Engineer: The target is a histidine kinase from Bacteroidota, possibly a single domain of it. Our minibinder's site spans an exposed strand and the neighbouring helices and loops.

Target: MTEVDKSTEHIDFKFYHNFNGHQIQNKQVEVTLYRILQEGINNIFKYSKATKVDIQLKSYEDIYMLTIEDNGIGFDAKKVVKENSGLGFKGIKNRLDAINGFLEIESQEGRGTTLLIEIKKDF

Starting binder: MDEDEDEEPAVTVTKIEPAEDGDGDPVTIVTIRARPSSGESREAVEKAAQDIILDLLIKLGLLRR

Modelled complex:
């Protein structure tokens, strides 16, 4: 017998596009952003309990900026980064290091999670 | 005649709307709704969501095919 199983449960992903038709010209940057998005979405499904996710990829004059923000349960970012606890952030950091990219993780229990990635266009 | 048609796919694009980002620049927001409890496994819903988001990146010209 199926109880009411929260058939209205959902996660809304809002993807913000403001690239003005420009295309990323560096294949290594493209692959890195792809993998970061893939891992970020995986973490959201597995850990966050979020109902809303905002993804913005913006092209500035000198950098690309990718932000992934969720309204989930969050985690202690200092502890997780220090312990390399298997949320995939080590892999993301390693990929960014290869192209001198920047990763910032903002999260606290009960306050959701924000990943901020900056990649220089001419690295 | 026995078709109750309102099956919702596990993942759909639900809205496309103009907006402004935090810098006040115009953006287009594409909203994608994923339903992890839709009867498909969460892994299948996750993969479907990833596929749609990546397809949007390609169609919006952010990645080269």
């Amino acid at each position: 017998m199926t109880e009411v199983d929260k058939s209205t449960e959902h996660i809304d992903f809002k993807f913000y596009h403001n690239f003005n038709g420009h295309q990323i010209q560096n294949k290594q940057v493209e692959v890195t952003l792809y993998r970061i998005l893939q891992e970020g979405i995986n973490n959201i499904f597995k850990y966050s309990k979020a109902t809303k996710v905002d993804i913005q990829l913006k092209s500035y004059e000198d950098i690309y900026m990718l932000t992934i923000e969720d309204n989930g349960i969050g985690f202690d970012a200092k502890k997780v980064v220090k312990e390399n606890s298997g949320l995939g952030f080590k892999g993301i950091k390693n990929r960014l290091d290869a192209i001198n990219g920047f990763l910032e993780i903002e999260s606290q229990e009960g306050r959701g999670t924000t990943l901020l990635i900056e990649i220089k266009k001419d690295f | 005649m026995d078709e109750d048609e309102d099956e919702e796919p596990a993942v759909t694009v639900t809205k496309i709307e103009p907006a402004e980002d935090g810098d006040g620049d115009p953006v287009t927001i594409v909203t994608i709704r994923a339903r992890p409890s839709s009867g498909e496994s969460r892994e299948a819903v996750e993969k479907a969501a990833q596929d749609i988001i990546l397809d949007l990146l390609i169609k919006l010209g952010l990645l080269r095919r």

Analyst: The binder pairs a strand with the target's, from Ile11 to His17, and lays a helix against target Phe13, Phe15, Tyr34, Ile41 and Phe45. All structures and outcomes here are computed, with no experimental confirmation.

Engineer: What does R33S/E46R/L60E/L63K do? In order, the original residues touch target His10 and Asp12, Asn42 and Phe45, His17, and Glu30.

Analyst: Predicted binding is about the same, so the start remains the working design. Binder Ser33 loses the salt bridge to target Asp12 but hydrogen-bonds to His10, while binder Arg46 hydrogen-bonds to target Asn42. Gains and losses may cancel.

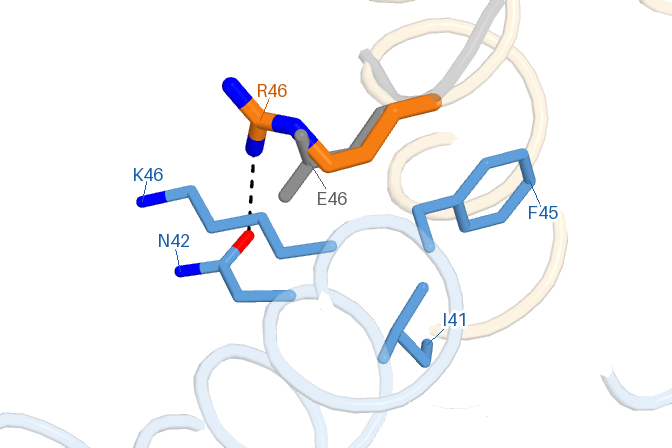
E46R beside target Asn42 and Phe45, with the old side chain gray, the new one orange and target residues blue. These views use one predicted model apiece and draw its polar contacts as dashes; some don't hold up in repeat predictions, and the text doesn't count them.

Engineer: And T31E/E46R? Binder Thr31 rests on target Asp12.

Analyst: Expected affinity holds level, and neither mutation is kept. Binder Glu31 lies against target Lys14, apparently gaining little from the opposite charge.

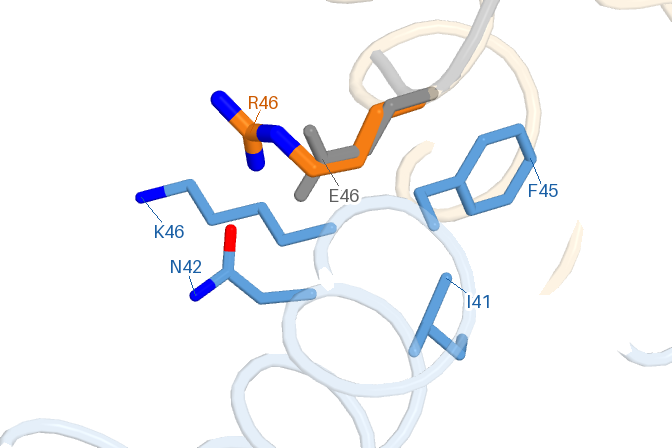
E46R with target Ile41, Asn42 and Phe45.

Engineer: What about D21E/T28D/P36W/S37I? The old residues meet target Lys58, His17, Ile11 and Lys6, respectively.

Analyst: It is predicted to impair binding severely. The binder cannot be placed reliably, so contacts offer no explanation.

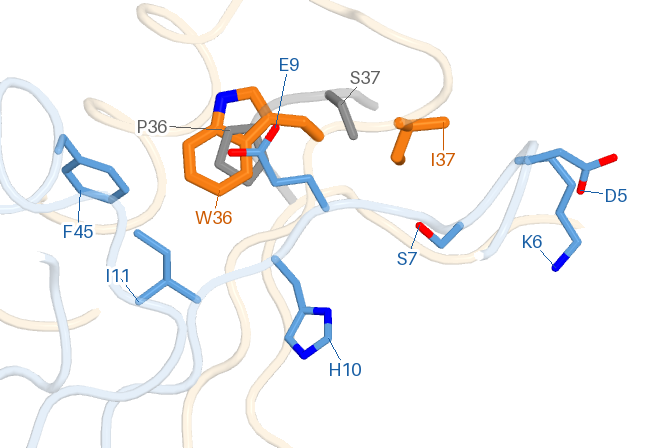
P36W/S37I near target Lys6, Glu9 and Ile11.

Engineer: How does V27S/E46R fare? Binder Val27 sits against target His17.

Analyst: Predicted binding hardly moves, so the working design stays. Binder Ser27 only grazes the target, perhaps offset by new contacts from binder Ala19 and Asp21 to target Tyr16.

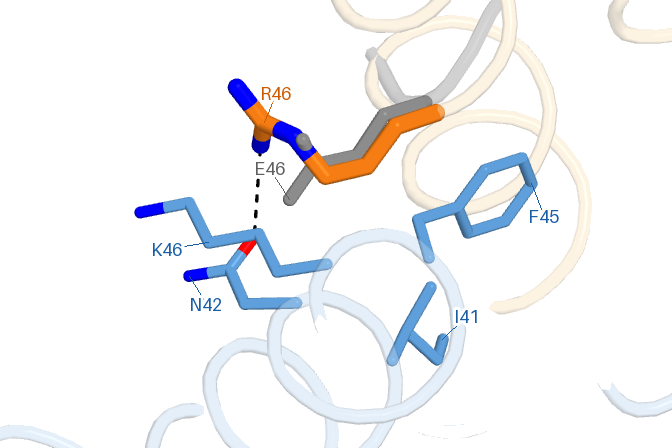
E46R near target Asn42, Phe45 and Lys46.

Engineer: And T31I/I53V? Binder Thr31 touches target Asp12, and binder Ile53 meets target Phe13 and Ile41.

Analyst: The pair is expected to reduce affinity sharply, and no dependable pose emerges. Valine may underfill that hydrophobic patch, though its effect isn't isolated.

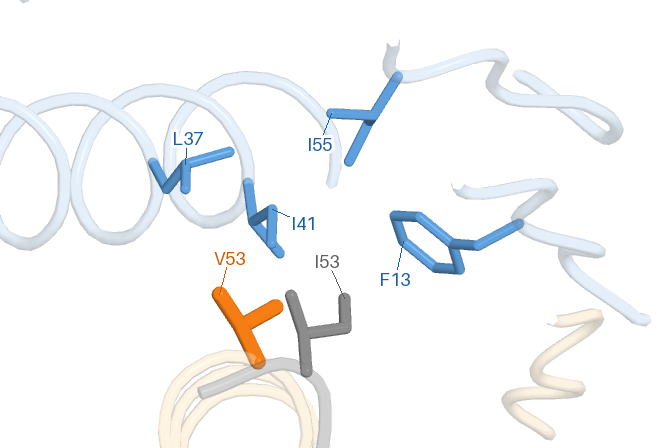
I53V among target Phe13, Leu37, Ile41 and Ile55.

Engineer: What of D21L/T28F/I29W/L60Y? These positions touch target Lys58 and the strand residues Lys14, Tyr16 and His17.

Analyst: This trial is predicted to impair binding greatly. The pose is uncertain, so crowding by three new aromatic side chains is only a guess.

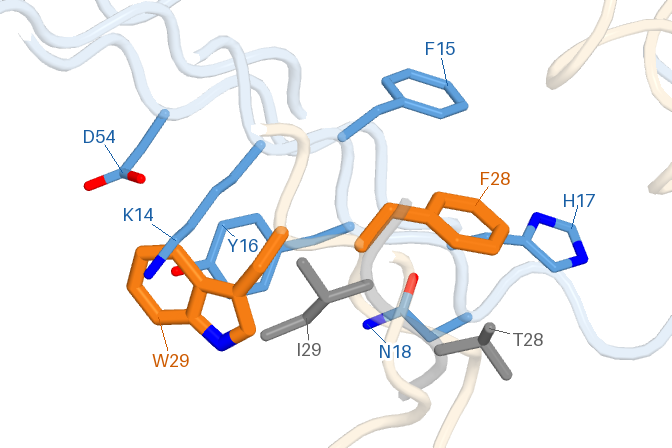
T28F/I29W laid onto the earlier design's pose, near target Lys14, Tyr16 and His17.

Engineer: And E46R/L63I? Binder Glu46 lies against target Asn42 and Phe45, and binder Leu63 against target Glu30.

Analyst: It is expected to enhance affinity and becomes the working design. Binder Arg46 again hydrogen-bonds to target Asn42, and binder Ile63 stays on target Glu30. Earlier E46R combinations are neutral, which suggests a role for L63I, but neither is tested alone and the contacts don't explain the difference.

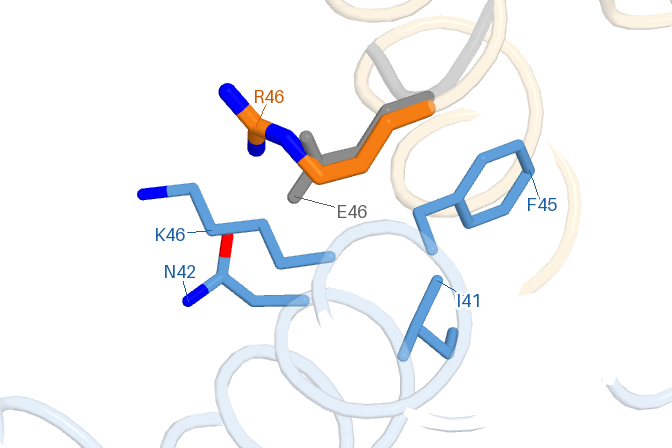
E46R alongside target Ile41, Asn42 and Phe45.

Engineer: What follows from T31E/R33N/I63L/R65A? Binder Arg33 engages target His10 and Asp12, and binder Ile63 target Glu30. The other two make only glancing contact.

Analyst: The set is predicted to impair binding. Binder Asn33 holds target Asp12 by a hydrogen bond instead of a salt bridge, and binder Asp23 and Asp25 lose their bridges to target Lys58. Weaker charge pairing may contribute.

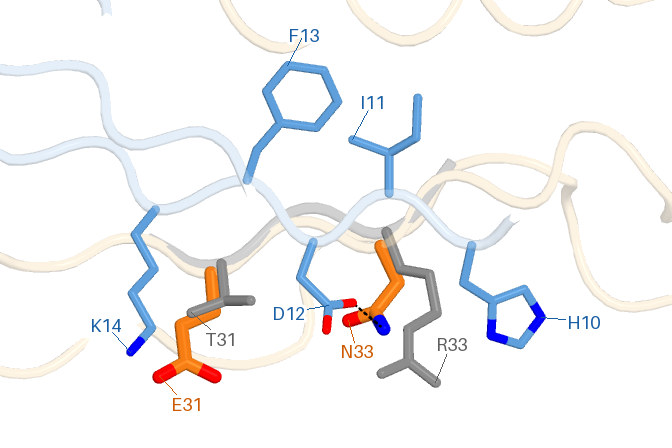
T31E/R33N opposite target His10, Asp12 and Lys14.

Engineer: And R33Q/S37V? That changes the same arginine, plus binder Ser37, which brushes target Ser7 and Glu9.

Analyst: Together they are expected to reduce affinity. Binder Gln33 still reaches target His10 and Asp12 but lacks the charge, binder Val37 finds no steady partner, and the same two bridges to target Lys58 disappear. Charge may matter, although the neutral trial containing R33S suggests the arginine is not essential.

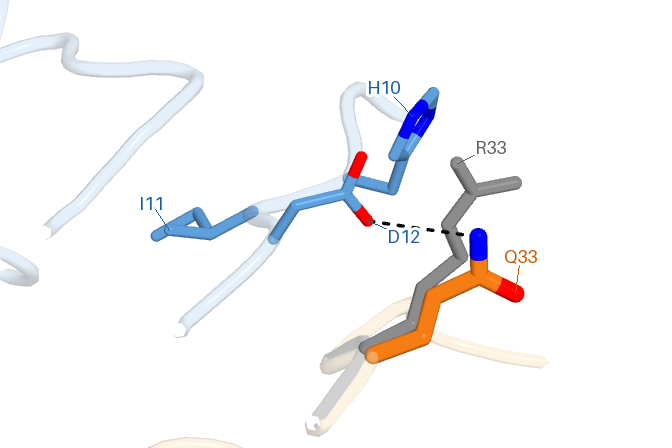
R33Q beside target His10, Ile11 and Asp12.

Engineer: How about K15R/D25R/P36I/R64P? Binder Lys15 has no stable contact. The others meet target Lys58, Glu9 and Ile11, and Gln23, Lys27 and Glu30.

Analyst: No real change in affinity is expected, and nothing is kept. Binder Ile36 adds a backbone hydrogen bond to target Glu9 and reaches Phe45, possibly balancing the polar bonds lost at binder positions 25 and 64.

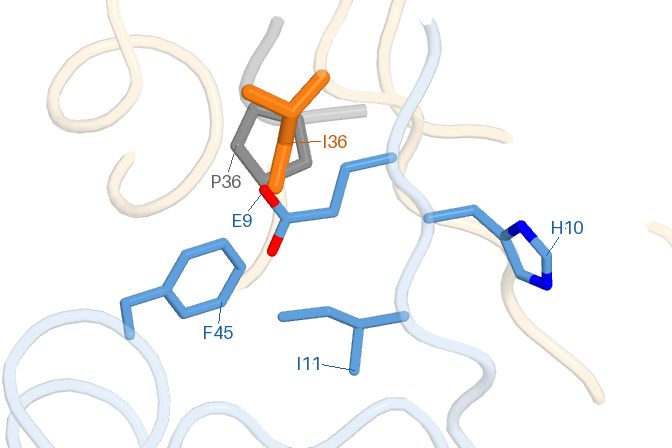
P36I with target Glu9, Ile11 and Phe45.

Engineer: And P26K/L62V? Binder Pro26 skims target Asn18. Binder Leu62 touches target His17 and Phe19 and bonds to the Ile24 backbone.

Analyst: Predicted binding is similar, so the working design stands. Binder Val62 nestles against target Phe19, Ile24 and Leu57, apparently an adequate hydrophobic substitute. The two bridges to target Lys58 vanish here too, so their loss need not be costly.

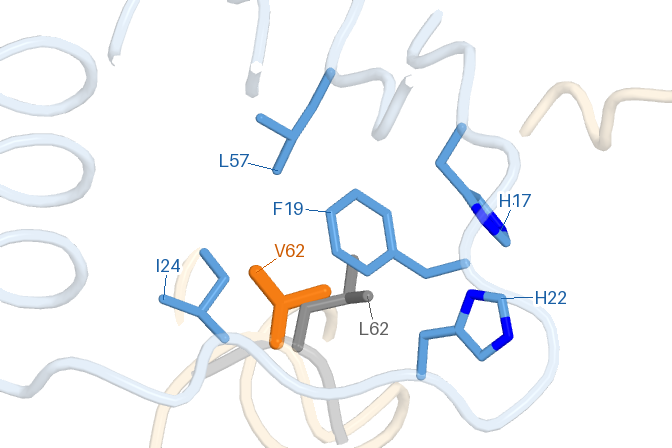
L62V among target Phe19, Ile24 and Leu57.

Engineer: What does I32N/S37K/L54I/L60Y do? Binder Ile32 pairs with the backbone of target Phe13, and the rest lie by target Ser7 and Glu9, Tyr34, and His17.

Analyst: It is expected to reduce affinity drastically, leaving no trustworthy pose. Asparagine may destabilize the pairing strand, but L60Y also appears in an earlier severe loss.

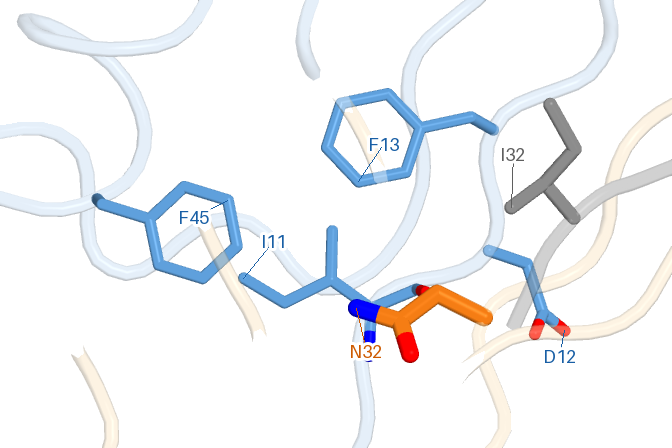
I32N laid onto the earlier design's pose, near target Ile11, Phe13 and Phe45.

Engineer: And D21E/D23A/P26E/L57Y? Both aspartates bridge to target Lys58, the proline skims target Asn18, and binder Leu57 touches target Phe15.

Analyst: These mutations are predicted to impair binding. Binder Tyr57 reaches further, to target Leu37, Ile55 and Leu57, but the bridges to target Lys58 go, as does binder Thr28's backbone bond to target His17. Those losses may outweigh the added packing.

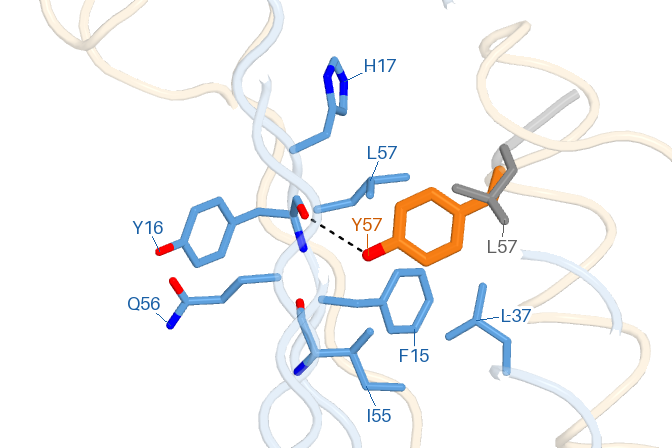
L57Y among target Phe15, Leu37, Ile55 and Leu57.

Engineer: What about V45P/L60M/L62A/I63V? The valine touches target Phe45, and the others cover target His17, Phe19, Ile24 and Glu30.

Analyst: The combination is expected to reduce affinity. Most contacts survive, so the cause may be proline straining the binder helix, or alanine burying less of target Phe19.

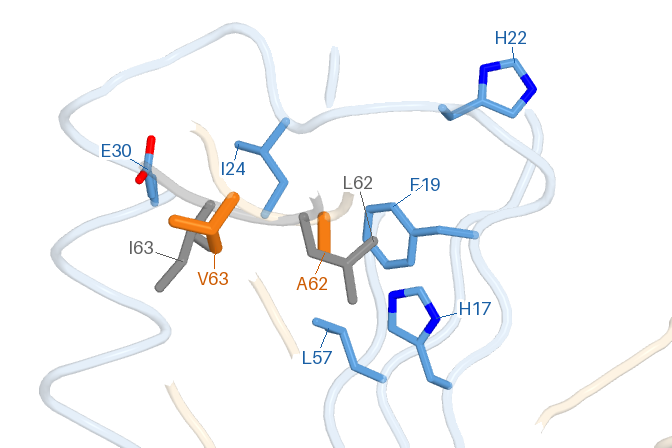
L62A/I63V near target Phe19, Ile24 and Glu30.

Engineer: And D23Q/R33T/P36N/G61H? The first three contact target Lys58 and Tyr60, His10 and Asp12, and Glu9 and Ile11. The glycine grazes target His22 and Gln23.

Analyst: It is predicted to impair binding. Backbone hydrogen bonds form with target Glu9 and Gln23, but perhaps cannot repay the lost salt bridges to target Asp12 and Lys58 and the proline's packing against target Ile11.

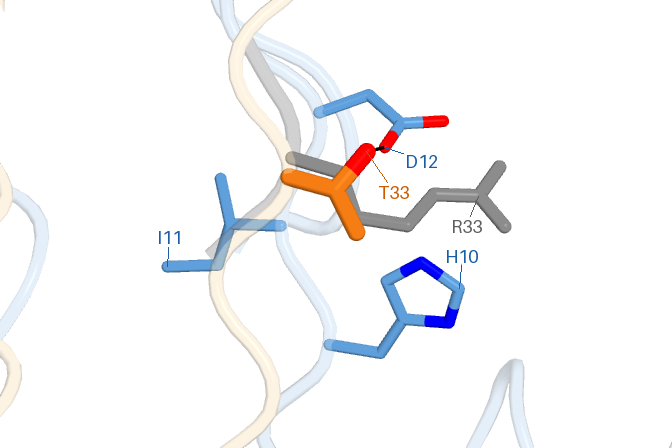
R33T opposite target His10, Ile11 and Asp12.

Engineer: How does L57M/L62V fare? These leucines lie against target Phe15, His17 and Phe19.

Analyst: Expected affinity is essentially unchanged, and the pair is not kept. Binder Met57 touches target Phe15 and Leu37, and binder Val62 target Phe19 and Ile24, probably preserving similar hydrophobic cover.

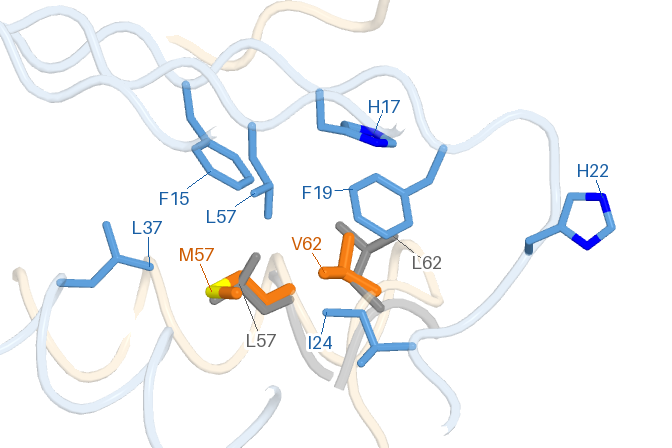
L57M/L62V with target Phe15, Phe19, Ile24 and Leu37.

Engineer: And P26K/A49L/I53L/L60D? In order, the old residues skim target Asn18 and touch Phe45, Phe13 and Ile41, and His17.

Analyst: This trial is predicted to improve binding, and all four mutations enter the working design. Binder Leu49 spans target Phe13, Ile41 and Phe45, while binder Leu53 meets target Phe15 and Ile41. Binder Asp60 hydrogen-bonds to target His17, and binder Lys26 scarcely reaches the target. Better filling of the hydrophobic patch is plausible, though no mutation is isolated.

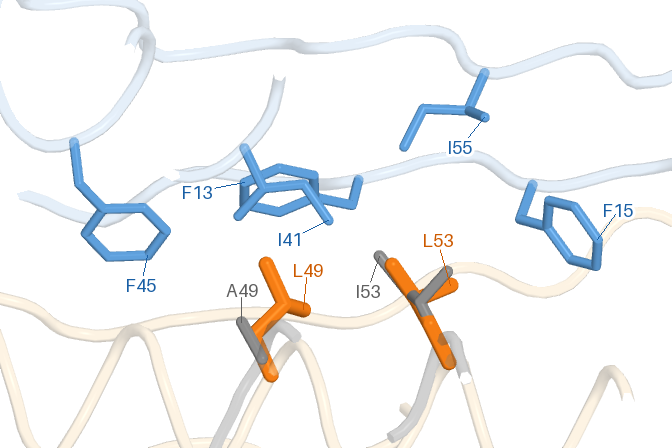
A49L/I53L against target Phe13, Phe15, Ile41 and Phe45.

Engineer: Which design is best overall?

Analyst: The one carrying P26K/E46R/A49L/I53L/L60D/L63I. Together these are expected to enhance affinity greatly over the start, with a confidently modelled interface.

Final binder: MDEDEDEEPAVTVTKIEPAEDGDGDKVTIVTIRARPSSGESREAVRKALQDILLDLLIKDGLIRR

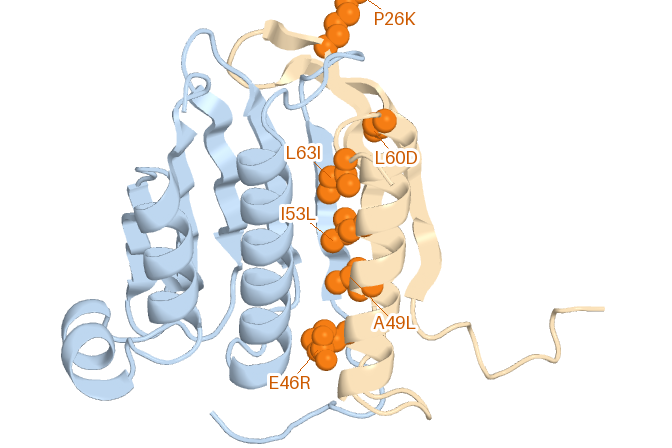
The final complex, with the target pale blue, the binder pale orange and side chains that differ from the start as orange spheres.

Engineer: So what does this target want from a binder?

Analyst: The predictions favor a paired strand beside a hydrophobic helix face. Binder Val30, Ile32 and Ala34 make backbone hydrogen bonds to target Phe15, Phe13 and Ile11. Leucines at binder positions 49, 53, 54 and 57 cover target Phe13, Phe15, Tyr34, Ile41 and Phe45, and methionine is tolerated at 57. Binder position 62 suits leucine or valine against target Phe19, followed by isoleucine at 63.

Around that core they favor polar partners: binder Asp21 and Asp23 for target Lys58, binder Arg33 for target Asp12, and binder Asp60 for target His17. Some of these contacts can go without a predicted penalty.

The warnings come from combined mutations, so they are tentative. The predictions disfavor proline within the binder helix, smaller side chains such as valine at 53 or alanine at 62, tyrosine at 60, and replacing binder Thr28, Ile32 or Ser37. They also caution against buying extra contacts at the cost of every salt bridge to target Lys58.